# Side-chain choices for a minibinder against an Aerococcus HicB-like antitoxin

The target is a HicB-like antitoxin domain-containing protein from Aerococcus: MYLYYAIFTPSAGQFAIEFPDLEGAFSCGEDMDEALYMAKDLLEGWLIIAEEEGDPIPTPSLPDDLLVPEDALVLPIEVDLAQAKKKHFPSAE

The starting design is an 81-residue minibinder: SPKEDIINILKRYGLGSIRELLLLAKEPEHKERLEELYRRLEEAKVSEVLEIFEETEPVAKHVSPELEDSFKYLIRRVKAR

Here is the predicted structure of the unmutated complex.
């Protein structure tokens, strides 16, 4: 199990998504339900690629250590990497 | 294949990043270009993904330095495959 905090910033009725601990990890959701789905999908993909490439997995920041915009939400996103691989690699039988 | 699966993950990353660029873009010509790039990426074959990322990066440069860096990351990862 992996857990990273995502920052959700309201913008034009939607949400911008960022994982500050993860290089290049940005996405967007039309509402909070989609934003949570997109954040989980993004984290799943990031971890799969990092494992495949042999990249180091960064230590998650504590939420109190993050620089969070005034209007933003900080929420934990959890990933089970084995489950994520089944979802994203369905042809790997 | 594992290669195709990785590129499909990167494609979903790119789609999300273009959606964020669309929220930030102020110039109509950038919005139009990003909408076109989004539609192309949405329907892209695995072989087309790199080209679309490379076309998106310079547009992202005008909109958001963080998201331009996201596309540099995506390009690097696709080329590594």
């Amino acid at each position: 199990m992996y857990l990273y905090y995502a920052i959700f910033t309201p913008s034009a009725g939607q949400f911008a998504i960022e994982f500050p601990d993860l290089e290049g990890a940005f996405s967007c959701g039309e509402d909070m339900d989609e934003a949570l789905y997109m954040a989980k999908d993004l984290l799943e993909g990031w971890l799969i690629i990092a494992e495949e490439e042999g990249d180091p997995i960064p230590t998650p920041s504590l939420p109190d250590d993050l620089l969070v915009p005034e209007d933003a939400l900080v929420l934990p996103i959890e990933v089970d990497l084995a489950q994520a691989k089944k979802k994203h690699f369905p042809s790997a039988e | 294949s594992p290669k195709e699966d990785i590129i499909n993950i990167l494609k979903r990353y790119g789609l999300g990043s273009i959606r964020e660029l669309l929220l930030l873009a102020k110039e109509p010509e950038h919005k139009e270009r990003l909408e076109e790039l989004y539609r192309r990426l949405e329907e892209a074959k695995v072989s087309e993904v790199l080209e679309i990322f490379e076309e998106t990066e310079p547009v992202a440069k005008h909109v958001s330095p963080e998201l331009e860096d996201s596309f540099k990351y995506l390009i690097r990862r696709v080329k590594a495959r």

The site on the target combines a strand surface around Ala16, Phe26 and Cys28 with a helical face running from Asp41 to Glu53, flanked by His88 and Phe89. Its hydrophobic patches sit among many acidic side chains. The binder meets it with helices 1 and 4.

Every structure and binding verdict here comes from computation, with nothing measured. Each mutant is compared with its parent, meaning the best design up to that point.

## Helix 1 and the acidic edges

The first entry has phenylalanine in place of Arg19, and the predicted verdict is an impaired binder. In the parent, this helix 1 arginine rests against target Cys28 and forms a salt bridge with target Glu34. Phenylalanine cannot pair with a carboxylate, which is a plausible cause, but the mutant cannot be placed reliably enough to read its contacts.

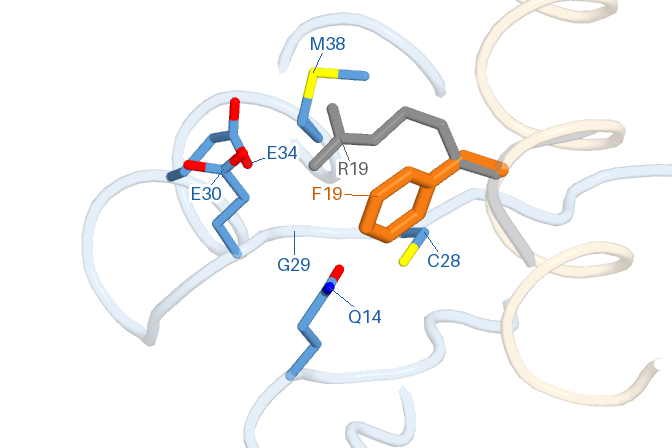
Phenylalanine (orange) in place of Arg19 (gray), overlaid on the parent's pose, with target residues including Cys28 and Glu34 in blue. Dashes in these pictures mark polar contacts in a single prediction; the text counts only contacts that most of the models share.

With arginine in place of Pro2, predicted target binding is greatly enhanced. The proline, at the start of helix 1, has no consistent partner. Arginine lies against target Glu52 and Phe89 and makes a salt bridge with the glutamate. Its long hydrocarbon stem and charged tip seem well matched to a spot where an aromatic ring adjoins an acid. This mutant becomes the parent.

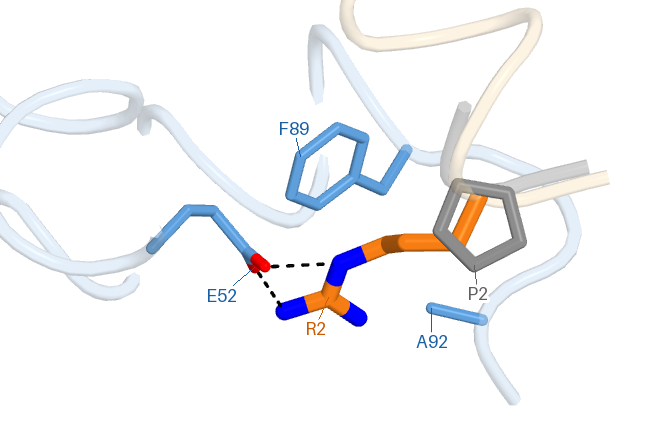
Arginine in place of Pro2, with target Glu52, Phe89 and Ala92.

## Around target Ile49, Glu53 and Phe89

Flagging tyrosine in place of Arg77: it is predicted to be much looser than the parent. From helix 4, the arginine lies across target Ile49 and Glu53 and pairs with target Asp55. The mutant yields no trustworthy bound arrangement, so it is only an inference that a rigid, neutral ring fits this acidic corner poorly. Arg77 stays.

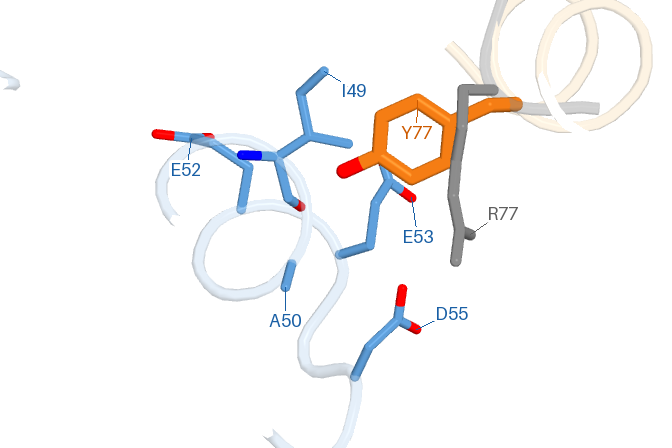
Tyrosine in place of Arg77, overlaid on the parent's pose, with target Ile49, Glu53 and Asp55.

For the mutant with glutamate in place of Asp5, the modelled interface binds about the same. Either acid leans on target Phe89 from helix 1, and the extra methylene finds no new partner. The parent keeps its aspartate.

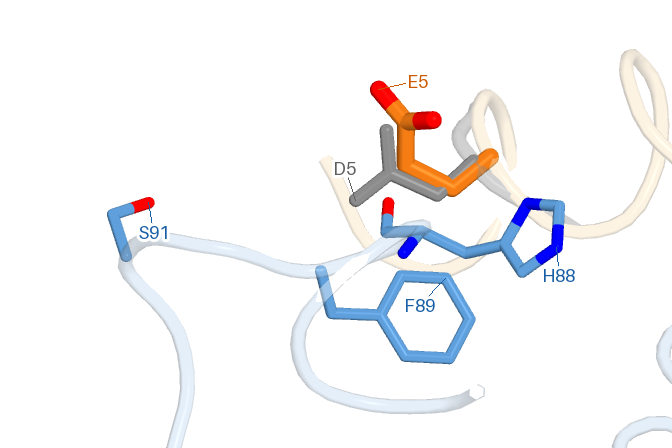
Glutamate in place of Asp5, with target His88, Phe89 and Ser91.

Next is histidine in place of Ala80, and the computed verdict is an equivalent binder. Both side chains merely graze target Glu53 from the end of helix 4. Elsewhere, binder Tyr13 picks up a hydrogen bond to the backbone of target Glu23, with no evident benefit. The mutation is not kept.

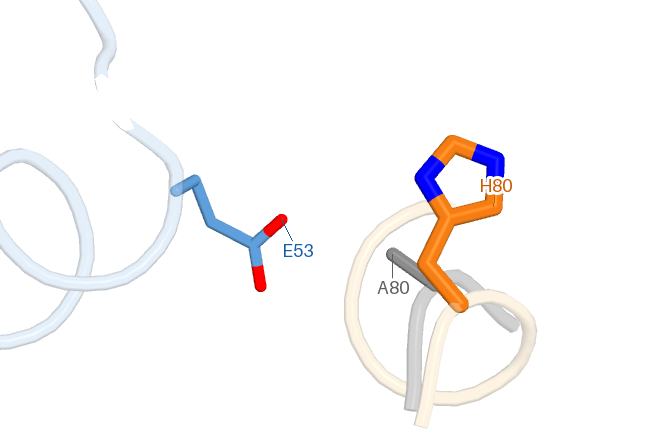
Histidine in place of Ala80, with target Glu53.

With arginine in place of Ile6, predicted binding is preserved. The isoleucine in helix 1 nestles against target Ile49, Glu52 and Phe89. Arginine keeps the Ile49 contact and forms a salt bridge with target Glu53, while binder Arg81 loses its own bridge to that glutamate. This looks like one arginine taking over another's partner for no net gain, and Ile6 stays.

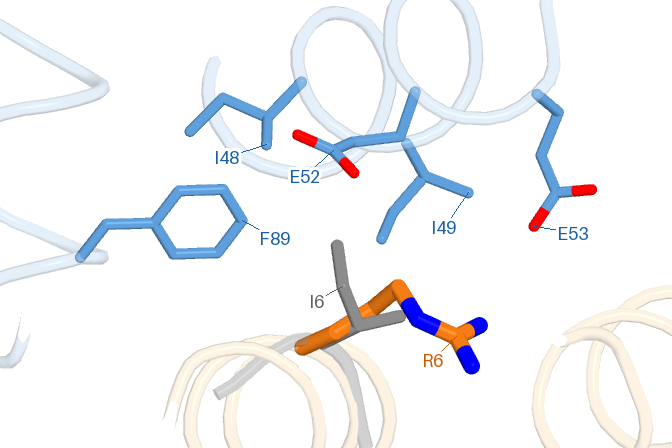
Arginine in place of Ile6, with target Ile49, Glu52, Glu53 and Phe89.

## Along the target's helical face

Flagging glutamate in place of Asp5 together with tyrosine in place of Gly16: the pair is expected to bind more loosely than the parent. Binder position 5 still touches target Phe89. Gly16, in helix 1, only skims the target, whereas tyrosine presses against target Ser27, Met38 and Asp41 and hydrogen-bonds to the aspartate.

Binder Tyr73 gains contact with target Gly24, but binder Ser70 stops packing there, binder Ile9 leaves target His88, and binder Ser17 loses its hydrogen bond to the backbone of target Phe26. Since the glutamate alone is neutral on this parent, tyrosine is the likelier cause, perhaps by wedging a ring into a close approach between the chains. Neither mutation is kept.

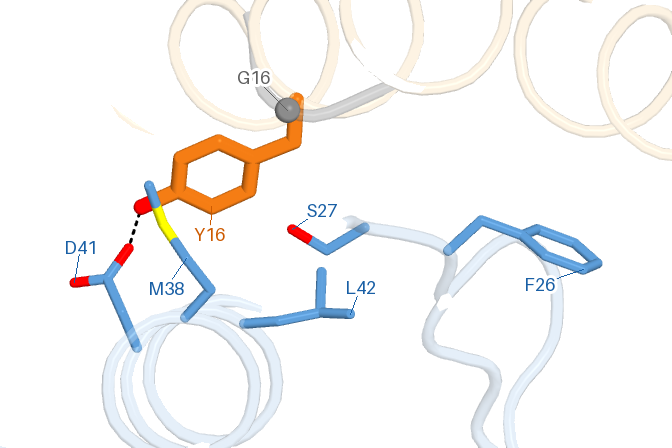
Tyrosine in place of Gly16, with target Ser27, Met38 and Asp41.

For the mutant with serine in place of Asp5, the interface is predicted to bind much as before. Serine still touches target Phe89, and a lost contact between binder Tyr73 and target Glu23 carries no apparent cost. Position 5 seems not to need a negative charge, though the parent remains unchanged.

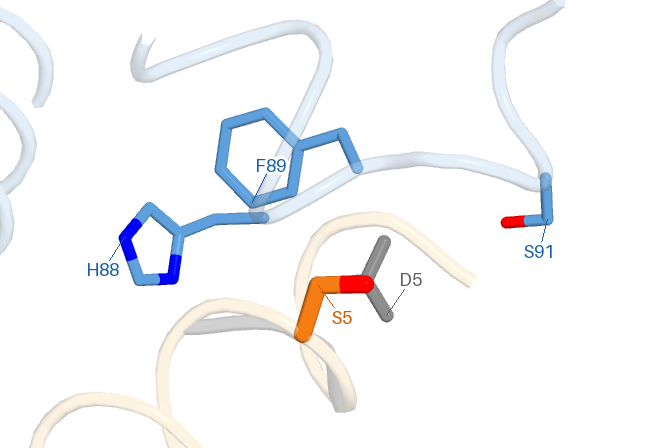
Serine in place of Asp5, with target His88, Phe89 and Ser91.

The entry with lysine in place of Arg77 comes out as an improved binder in the prediction. Like arginine, lysine lies along target Ile49 and Glu53 and pairs with target Asp55. Both offer a flexible stem and a positive tip, which tyrosine lacks, but the contacts do not explain why lysine comes out ahead. Lys77 joins Arg2 in the parent.

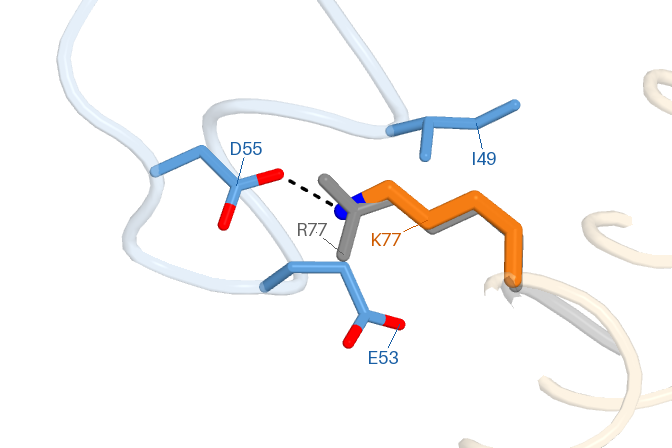
Lysine in place of Arg77, with target Ile49, Glu53 and Asp55.

With lysine in place of Arg12, computed binding is diminished. This helix 1 arginine forms a salt bridge with target Asp41 and a hydrogen bond with target His88, while lysine hardly reaches either. The longer side chain and its broad guanidinium group probably let arginine serve both partners at once, so Arg12 stays. The same conservative exchange can have opposite effects at different positions.

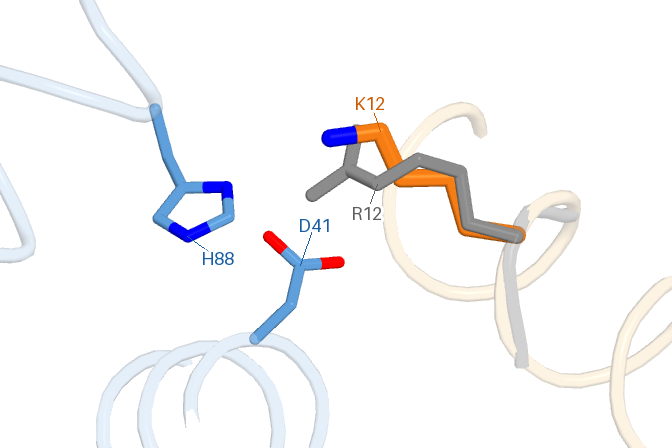
Lysine in place of Arg12, with target Asp41 and His88.

Flagging lysine in place of Ile9 plus arginine in place of Lys77: modelled binding is far looser than the parent's. Ile9, in helix 1, covers target Gly45, Ile48, Ile49 and His88. Lysine abandons the glycine and isoleucines, lying instead against target His88 and Phe89 and hydrogen-bonding to the histidine. Binder Arg12 loses its bond to that histidine, and binder Ile6 and Tyr13 lose packing against target Glu52 and Trp46, respectively.

Arg77 keeps the contacts of Lys77 and adds a bridge to target Glu53, which binder Arg81 now also leans on, and binder Tyr13 bonds to the backbone of target Asp41. Still, reverting position 77 undoes an earlier predicted gain. The larger drop here suggests an added cost from putting a charge on a hydrophobic patch, although Lys9 is not tested alone. Both mutations are dropped.

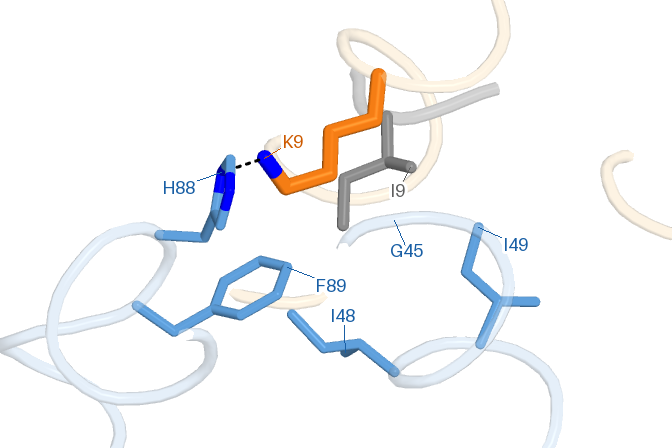
Lysine in place of Ile9, with target Gly45, Ile48, Ile49, His88 and Phe89.

## The strand surface and the helix beside it

For the mutant with aspartate in place of Ser17 and tyrosine in place of Glu66, the interface is predicted to bind worse. Ser17, in helix 1, hydrogen-bonds to the backbone of target Phe26, which aspartate only brushes. On helix 4, tyrosine rests against that phenylalanine as the glutamate does. Binder Tyr13 gains contact with target Ile49, while binder Ser70 loses packing against target Gly24.

Exchanging a hydroxyl for a poorly paired carboxylate could be costly, but so could the added bulk at position 66. The two cannot be separated here, and neither is kept.

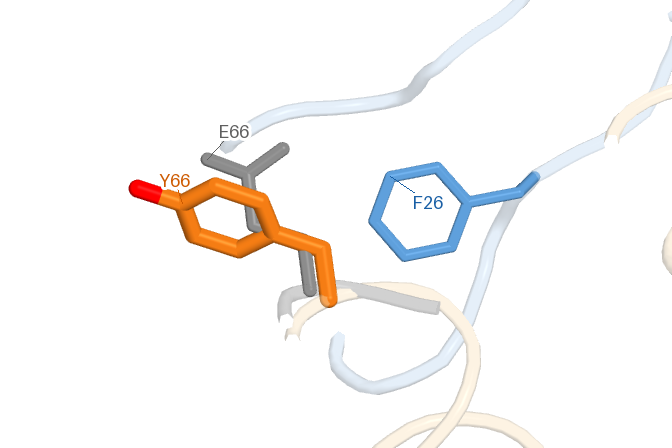
Tyrosine in place of Glu66, with target Phe26.

For alanine in place of Arg19, the computed verdict is a severely impaired binder. Alanine scarcely reaches target Cys28, and the salt bridge to target Glu34 is gone. A large neutral residue and a small one have now both lost ground here, which suggests that the position needs charge as well as reach. Arg19 stays.

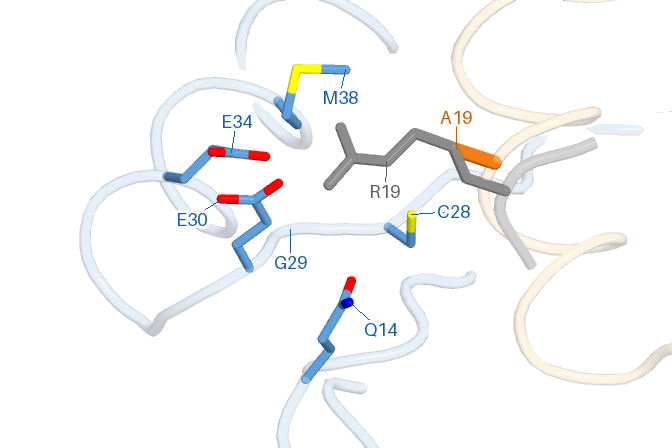
Alanine in place of Arg19, with target Cys28, Gly29, Glu30 and Glu34.

With isoleucine in place of Glu20 and alanine in place of Ser70, predicted binding is strongly enhanced. On helix 1, Glu20 touches target Ala16, while isoleucine spreads over target Ala16, Phe26 and Ser27. On helix 4, alanine keeps the serine's contact with target Phe26 but gives up its packing and backbone hydrogen bond at target Gly24. Binder Ser17 also loses its bond to target Phe26, and binder Ile9 and Leu23 slip off target Ile48 and Cys28, respectively.

A more hydrophobic cover for the strands may outweigh these losses, since polar groups must shed water before they can bond across an interface. Neither mutation can be credited alone, and both pass into the parent.

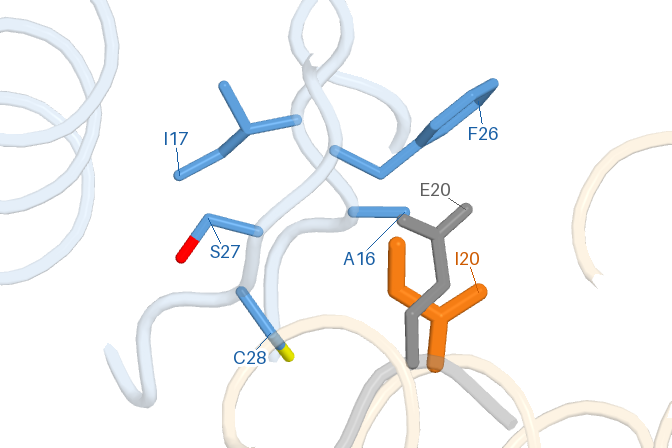
Isoleucine in place of Glu20, with target Ala16, Phe26 and Ser27.

Flagging glutamine in place of Tyr13: it is expected to be tighter than the parent. In the current parent, this helix 1 tyrosine sits against target Leu42 and Gly45 and hydrogen-bonds to the target backbone at Leu42 and Trp46. Glutamine retains just the packing against Leu42.

Around it, binder Ile9 gains contact with target Ile48 and His88, binder Ala70 settles against target Gly24, and binder Glu66 no longer sits close to the like charge of target Glu18. Binder Lys77, however, loses its packing and a salt bridge at target Glu53. The smaller side chain may let both helices seat more comfortably. Gln13 is carried forward.

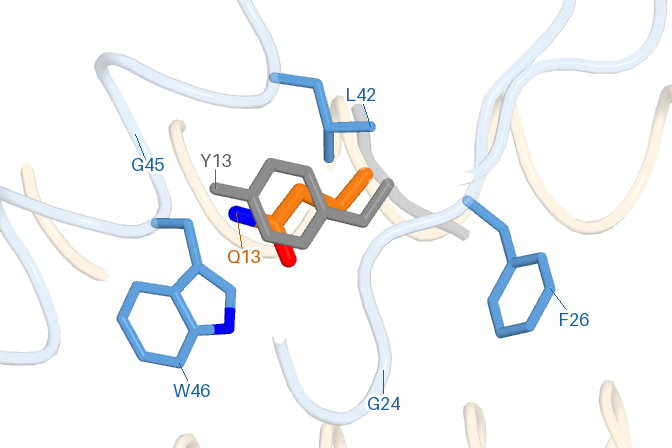
Glutamine in place of Tyr13, with target Leu42, Gly45 and Trp46.

For the mutant with isoleucine in place of Leu23, the modelled interface binds about as well as the parent's. Both isomers touch target Gln14 from helix 1, and isoleucine also reaches target Ser11. Meanwhile, binder Glu66 again approaches target Glu18. These effects may cancel or may simply be small, and Leu23 stays.

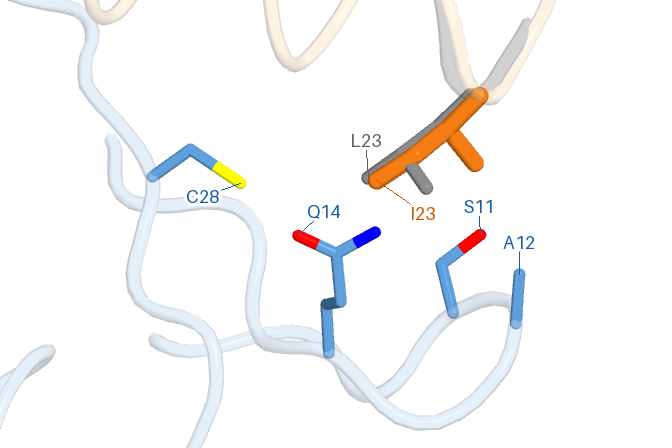
Isoleucine in place of Leu23, with target Ser11, Ala12, Gln14 and Cys28.

## The whole interface

The best design carries Arg2, Gln13, Ile20, Ala70 and Lys77. It has a confidently modelled interface and is predicted to bind far better than the starting design.

Its sequence is: SRKEDIINILKRQGLGSIRILLLLAKEPEHKERLEELYRRLEEAKVSEVLEIFEETEPVAKHVSPELEDAFKYLIRKVKAR

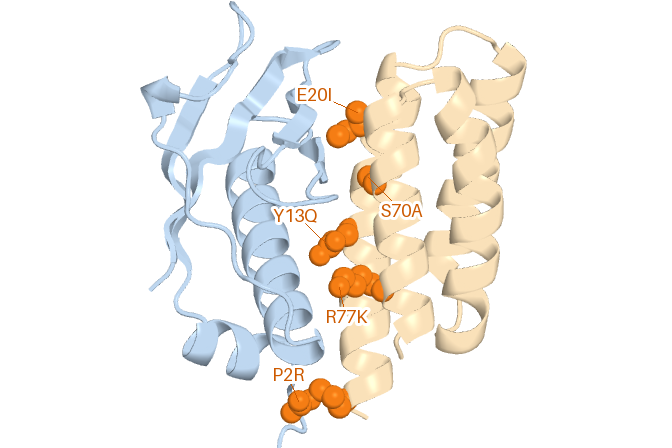
The final complex, with the target in pale blue, the binder in pale orange and the side chains that differ from the start as orange spheres.

The predictions favor a binder that meets the target's acids with long, positive side chains. Binder Arg2 pairs with target Glu52, Arg12 with target Asp41, Arg19 with target Glu34, and Lys77 with target Asp55. The choice of cation matters, with arginine preferred at binder position 12 and lysine at 77.

Between these charges, the predictions favor hydrophobic cover of moderate size: binder Ile9 over target Gly45, Ile48 and Ile49, and binder Ile20 and Ala70, tested as a pair, around target Phe26. Glutamine is preferred to tyrosine at binder position 13, while positions 5, 6, 23 and 80 tolerate the replacements tried without benefiting.

The mutations to avoid, as modelled, are neutral replacements at binder positions 19 and 77 and lysine at 12. On the less direct evidence of paired mutations, the predictions also disfavor a charge at 9, a bulky ring at 16, and aspartate at 17 combined with tyrosine at 66.